Biochemist: The target is a DUF1353 domain-containing protein from Alphaproteobacteria.

Target sequence: MERFPDELVLRKLNGSEWEVQARFRYWSARLLWWIEVPAGFTTDLASIPWFGRWYVSVDGDHTKAAVVHDYLYTRASAATFPSLTRREADRVFREALRLRGVGPIKTWIMYAAVRIGGGRMYRDE

Starting minibinder: MEEVIVAVFKVLARNPDAYRYFEELVERYGEDSPEGALYAFLKIVAEVILNEADDDKEEFLEELRRN

Modelled complex:
């Protein structure tokens, strides 16, 4: 089964923001469910920490995972995943990074970064 | 830089308690030095990972052993 069946099509907005142009799906084995990021979703790719950018290639292996992770942090995603905790969303990010071919060490560094930095913004907690 | 990071995490896979010595390394090199800054960063990352739930922690250690 293709876990990322759609192409990720992003349009650059102002500053550091991007807009998803077409529905983008990820099958999560951890959730046993499809995560569907809607067209029009905007993100600044906050799940890619600044130190990961110089350490990790910028050519996009991790971008699909970051879009999924940013979406799971929003209230909009709670319509589908009302009980999803921040830790579970971060575990899904780790899963998706590995599926995109990000190496295990880089994956765990990026996971740790979102554990450290993500709590203040998770669904506006 | 990347080779040092990988080597440190491989040591952690063999001896998970080793991350506790990173504070000594930070003091030895000074946090304003490149080496001290690296060890301070690695200490924080290791503490986050090794203080996660048991199944996350075991997944981390298992992946490092396979790497």
């Amino acid at each position: 089964m293709e876990r990322f069946p759609d192409e990720l099509v992003l349009r650059k907005l102002n500053g550091s923001e991007w807009e998803v142009q077409a529905r983008f799906r990820y099958w999560s084995a951890r959730l046993l469910w499809w995560i569907e990021v809607p067209a029009g979703f905007t993100t600044d790719l906050a799940s890619i920490p600044w130190f990961g950018r110089w350490y990790v290639s910028v050519d996009g292996d991790h971008t699909k995972a970051a879009v999924v992770h940013d979406y799971l942090y929003t209230r909009a995603s709670a319509a589908t995943f009302p009980s999803l905790t921040r830790r579970e969303a971060d575990r899904v990010f780790r899963e998706a990074l590995r599926l995109r071919g990000v190496g295990p060490i880089k994956t765990w560094i990026m996971y740790a970064a979102v554990r450290i930095g993500g709590g203040r913004m998770y669904r506006d907690e | 830089m990347e080779e040092v990071i990988v080597a440190v995490f491989k040591v952690l896979a063999r001896n998970p308690d080793a991350y506790r010595y990173f504070e000594e390394l930070v003091e030895r090199y000074g946090e304003d030095s490149p080496e001290g800054a690296l060890y301070a960063f690695l200490k924080i990352v290791a503490e986050v990972i090794l203080n996660e739930a048991d199944d996350d922690k075991e997944e981390f250690l298992e992946e490092l052993r396979r790497n």

Structural biologist: All structures here are computed, so every effect on binding is a prediction rather than a measurement.

Biochemist: What does F60M do, in the binder's fourth helix?

Structural biologist: It ranks lower. F60 rests against target W108, and with methionine the complex cannot be modelled reliably. A flexible chain may be a poor replacement for a flat ring beside tryptophan.

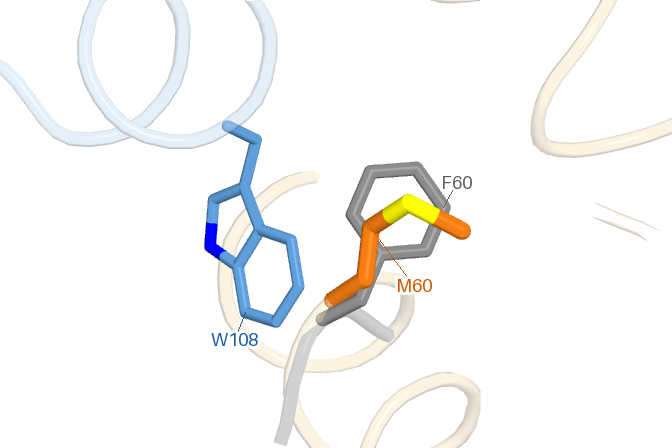
F60M near target W108, with the old side chain gray, the new one orange and target residues blue. Dashes in these pictures mark polar contacts in a single prediction; the text goes by what most predictions agree on, which may be fewer bonds.

Biochemist: And I49A, in the third helix?

Structural biologist: That also ranks lower. I49 lies against target W108 too, and the variant's placement is uncertain. Alanine probably leaves that hydrophobic surface underfilled.

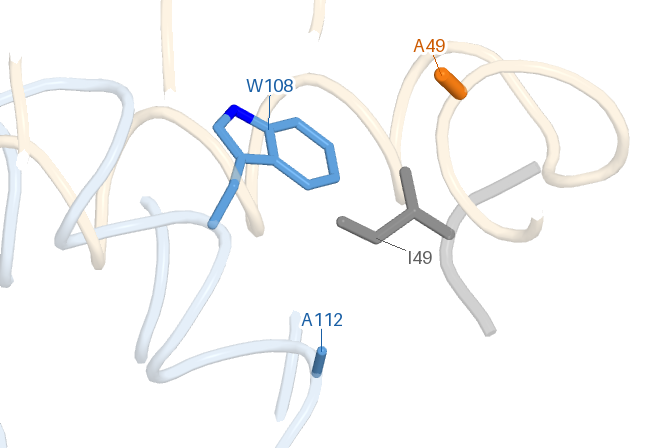
I49A, overlaid on the earlier pose, with target W108 and A112.

Biochemist: What about E59F, in the fourth helix?

Structural biologist: It ranks lower, leaving the starting design as the running best. E59 forms a salt bridge with target R94 and touches W108. No dependable pose emerges with phenylalanine, which cannot supply that negative charge.

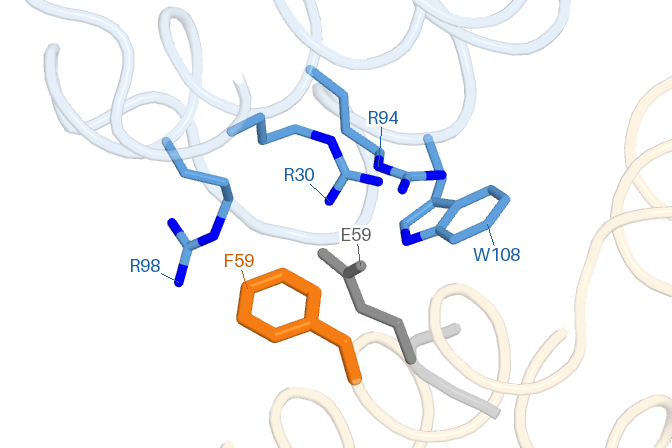
E59F with target R30, R94, R98 and W108.

Biochemist: How does I5T + A53P fare?

Structural biologist: It ranks much higher and becomes the running best. In the first helix, I5 leans on target Y55, whereas T5 only grazes I105 and I109. In the loop, A53 hardly reaches target R91, while P53 settles against R87. Binder N67 loosens from target P104. Proline may stiffen the loop usefully, but the substitutions' effects aren't separated.

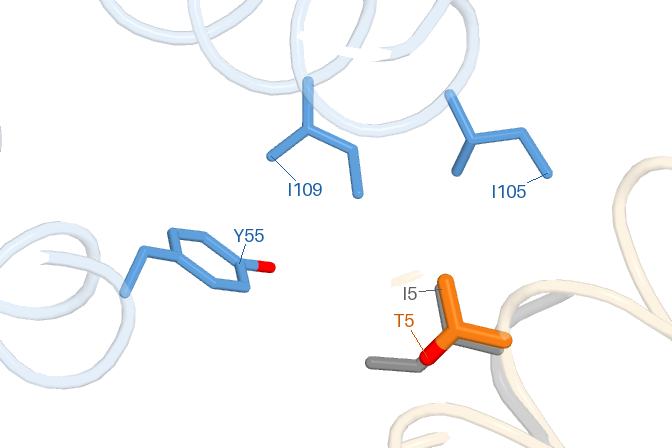
I5T with target Y55, I105 and I109.

Biochemist: Building on that, F41A + D56E?

Structural biologist: Much lower, with no trustworthy pose. In the running best, binder F41 contacts target F51 and I109, and D56 pairs with R91 and R94. Removing the ring, lengthening the acid, or both could be responsible.

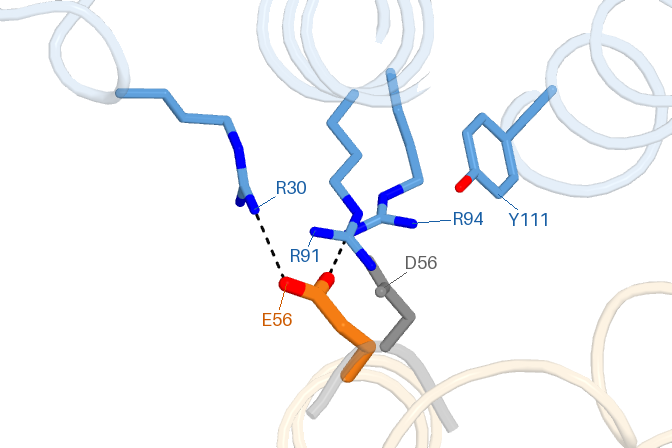
D56E with target R30, R91, R94 and Y111.

Biochemist: What does F60M do on this background?

Structural biologist: It ranks much lower. Methionine still touches target W108, so the contact alone doesn't explain the drop. The ring's shape and rigidity probably matter.

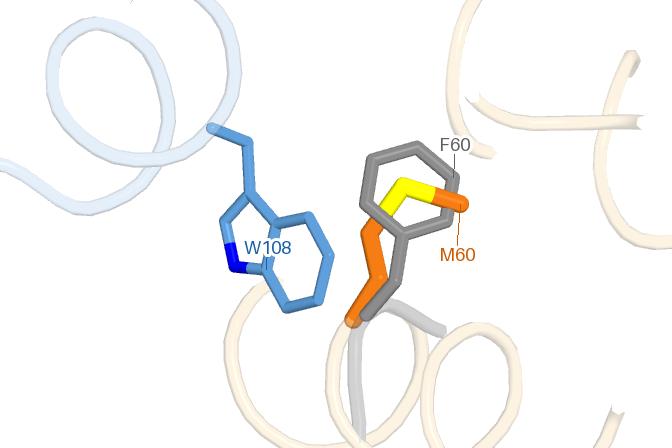
F60M beside target W108.

Biochemist: And F60V?

Structural biologist: Much lower as well, and its position on the target is unclear. Valine is shorter and less suited to helices. Like methionine, it lacks a broad face to offer target W108.

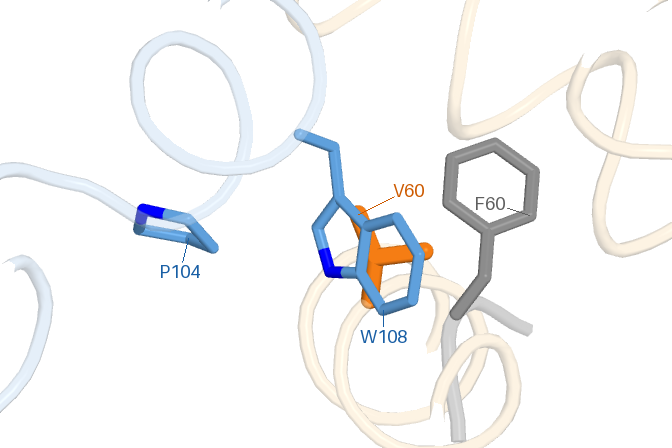
F60V, overlaid on the earlier pose, with target P104 and W108.

Biochemist: What about T5I + N67D, near opposite ends of the binder?

Structural biologist: It ranks about level and isn't kept. The restored isoleucine only brushes target I105, and D67 loses asparagine's faint touch on P104. Both positions look peripheral. This hints that A53P drove the earlier gain, though N67D clouds the comparison.

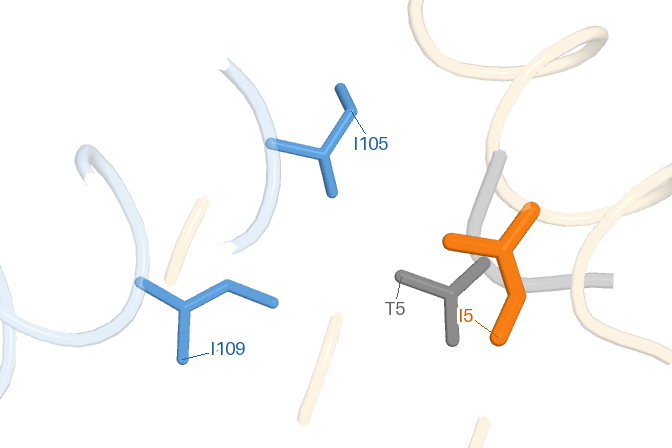
T5I with target I105 and I109.

Biochemist: How does D56E do alone?

Structural biologist: It ranks lower. Glutamate keeps the salt bridges to target R91 and R94 and adds R30. Binder L38 and I44 gain contact with target W54 and I116, but P53 leaves R87. The longer acid may shift the fit unfavorably despite the added contacts. The steeper fall with F41A + D56E suggests that losing F41 hurts too.

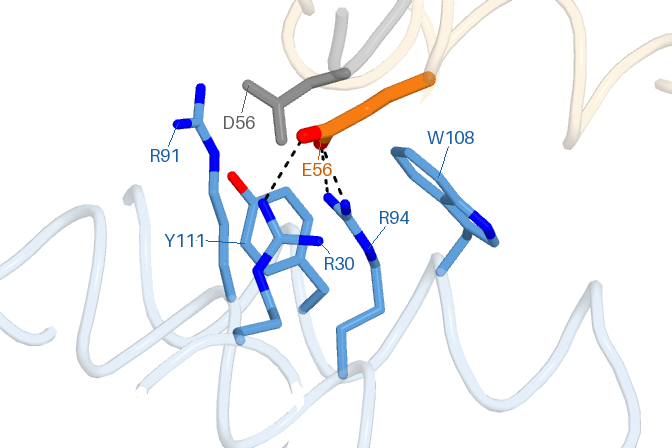
D56E with target R30, R91, R94, W108 and Y111.

Biochemist: And E52L, in the loop after the third helix?

Structural biologist: It ranks much lower. E52 forms salt bridges with target R87 and R115, and both lies against and hydrogen-bonds to Y111. Leucine can make none of those polar interactions, which likely explains why no convincing complex is predicted.

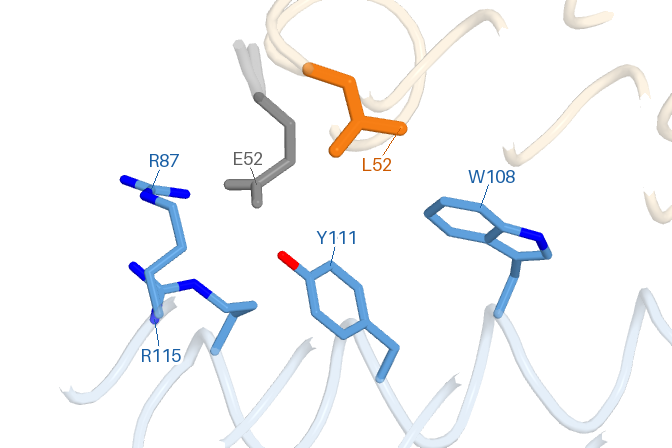
E52L, overlaid on the earlier pose, with target R87, W108, Y111 and R115.

Biochemist: What happens with E63D, in the fourth helix?

Structural biologist: This variant ranks higher and is the new running best. E63 pairs with target R98 and hydrogen-bonds to W108. Aspartate keeps the hydrogen bond and nestles against P104 and W108, although the salt bridge is absent in this model and binder F9 slips off target I105. The shorter chain seems to fit more snugly.

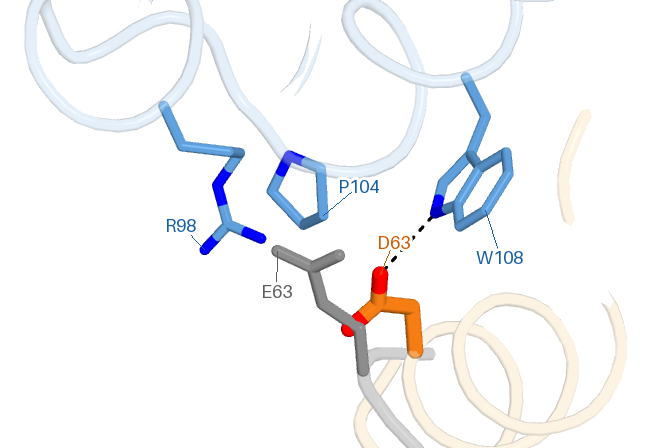
E63D with target R98, P104 and W108.

Biochemist: From there, V8I in the first helix?

Structural biologist: It ranks lower. Neither side chain contacts the target consistently. Binder E2 and F9 gain contact with target Y55 and I105, while D63 lies less closely against W108. Any effect is presumably indirect, and the contacts don't settle it.

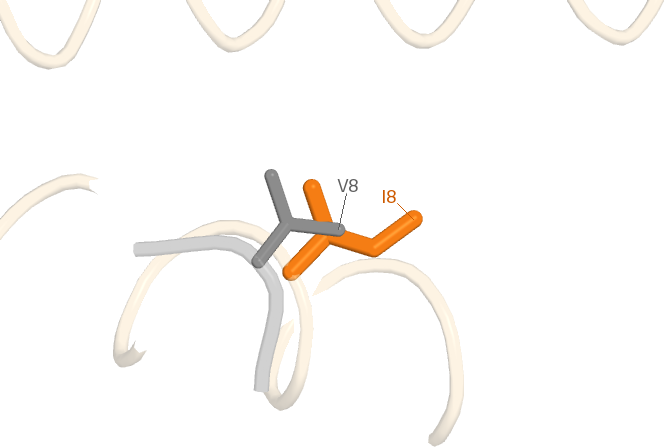
V8I, with no target residue close enough to draw.

Biochemist: How about E2D + E52M?

Structural biologist: Much lower, and the pose is unreliable. Binder E2 normally touches target I105. Methionine removes the charge that E52 presents to target R87 and R115, which makes it the likelier cause given E52L, but E2D may contribute.

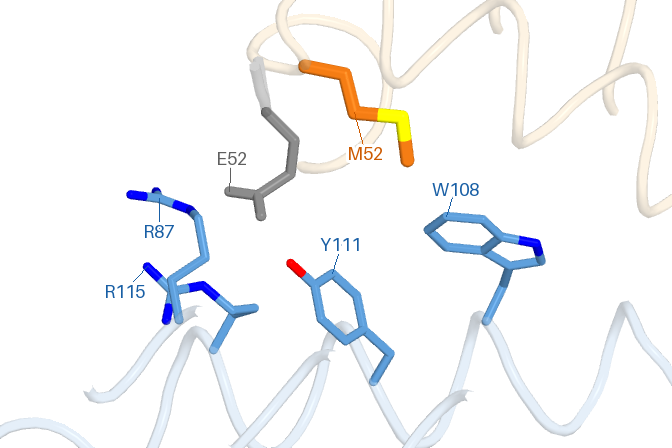
E52M, overlaid on the earlier pose, with target R87, W108, Y111 and R115.

Biochemist: And Y19F, in the second helix?

Structural biologist: It ranks higher and takes over as the running best. Neither ring has a lasting contact with the target, yet binder F9 now meets target I105 and I109, and F41 meets W54. Removing the hydroxyl may adjust how the binder's helices sit together.

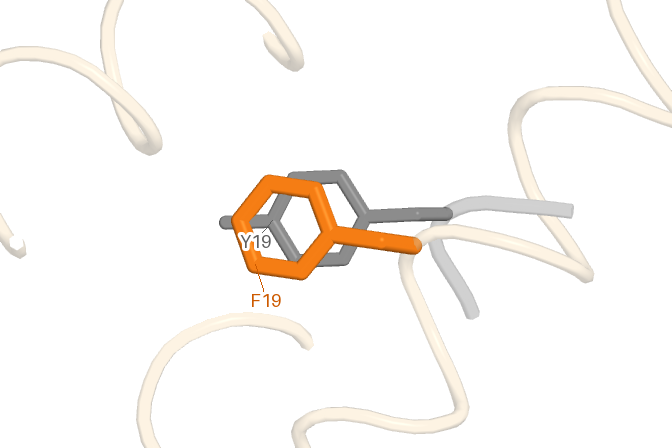
Y19F, with no target residue close enough to draw.

Biochemist: What does V6I + F9L do in the first helix?

Structural biologist: Its rank is essentially unchanged, so it isn't carried forward. I6 touches target I105 as valine does, but L9 merely skims I105, where phenylalanine covers I105 and I109. Binder I44 gains target I116, while E2, F41 and E52 ease away from target I105, W54 and R115, respectively. This edge seems tolerant, though the substitutions could offset each other.

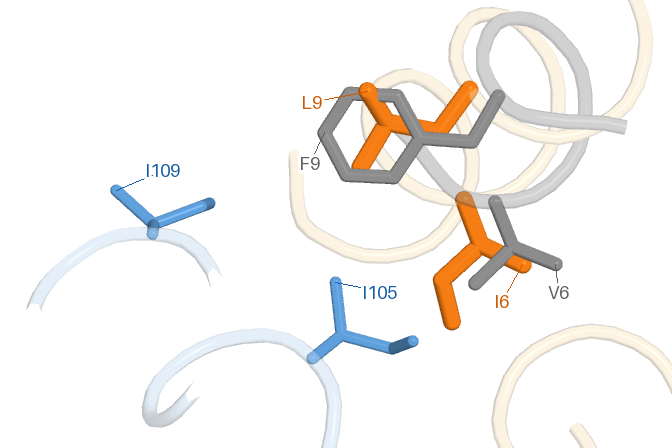
V6I + F9L with target I105 and I109.

Biochemist: And V48T, in the third helix?

Structural biologist: It ranks much lower. V48 sits against target A112, R115 and I116, and threonine loses R115. Binder E2 and F41 also lose target I105 and W54. The side chains are similar in size, so the likely cost is a hydroxyl in a largely nonpolar spot.

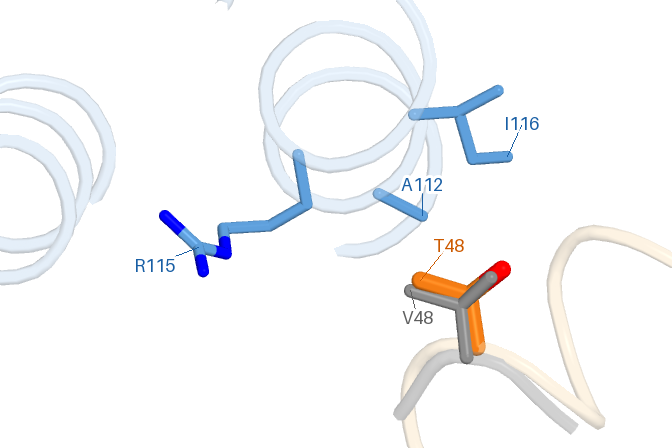
V48T with target A112, R115 and I116.

Biochemist: What about E52D + F60V?

Structural biologist: Much lower, without a credible pose. Aspartate keeps the charge but may fall short of target R87, Y111 and R115, while valine removes the ring beside W108. F60V alone already ranks much lower on an earlier background, so this says little about E52D.

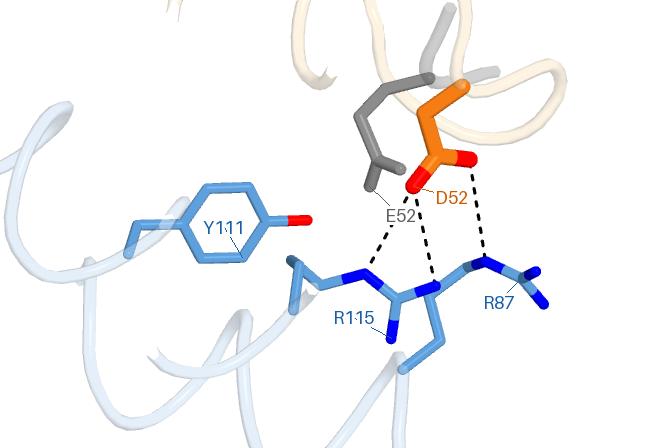
E52D with target R87, Y111 and R115.

Biochemist: And F41Y, in the third helix?

Structural biologist: It ranks lower. F41 contacts target W54 and I109, and tyrosine keeps W54 but trades I109 for F51. Binder E2 moves from target I105 to a salt bridge with K106, N67 gains target P104, and E52 lies less closely against R115. The hydroxyl may push the ring from its preferred hydrophobic seat.

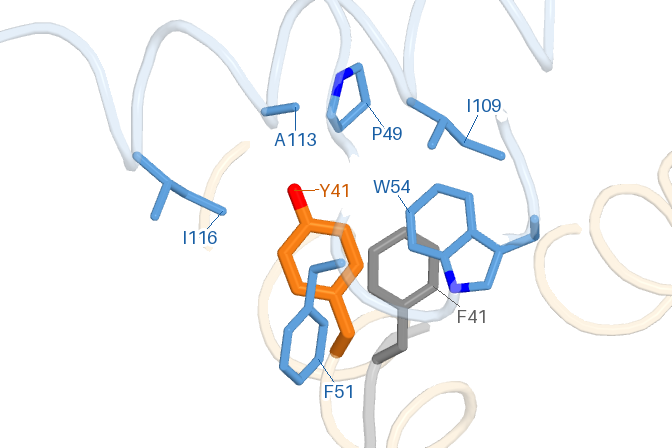
F41Y with target P49, F51, W54, I109, A113 and I116.

Biochemist: Which design comes out best overall?

Structural biologist: The one carrying I5T + Y19F + A53P + E63D. It ranks much higher than the start, and its interface is confidently predicted.

Final sequence: MEEVTVAVFKVLARNPDAFRYFEELVERYGEDSPEGALYAFLKIVAEVILNEPDDDKEEFLEDLRRN

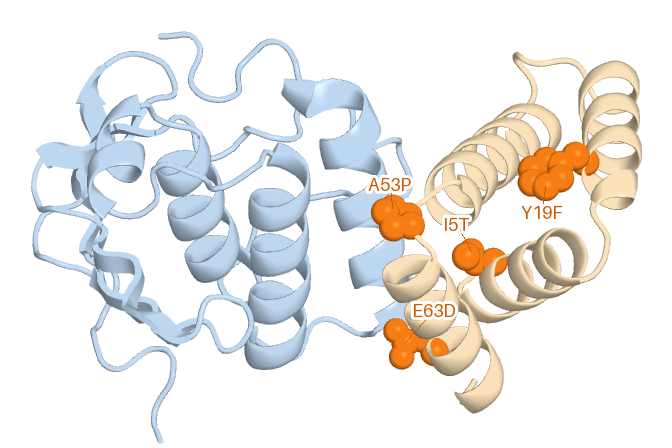
The final complex, with the target pale blue, the binder pale orange and side chains that differ from the start as orange spheres.

Biochemist: What does this target want from a binder?

Structural biologist: The predictions favor a hydrophobic center bordered by acids. Binder F60 and I49 cover target W108, V48 meets A112 and I116, and F41 lies against W54 and I109. Binder V45 and L38 extend that surface but are untested, while V6 and F9 form a more forgiving edge at target I105.

Around that center, binder E52 engages target R87, Y111 and R115, D56 pairs with R91 and R94, and E59 with R30 and R94. Binder D63 hydrogen-bonds to target W108 and, in the final model, also reaches R98. Aspartate is preferred over glutamate at 56 and 63. Phenylalanine at 19 appears to help indirectly, and proline at 53 probably helps too.

The predictions argue against replacing the ring at 60, shrinking I49, adding hydroxyls at 41 or 48, and swapping the acids at 52 or 59 for hydrophobic side chains.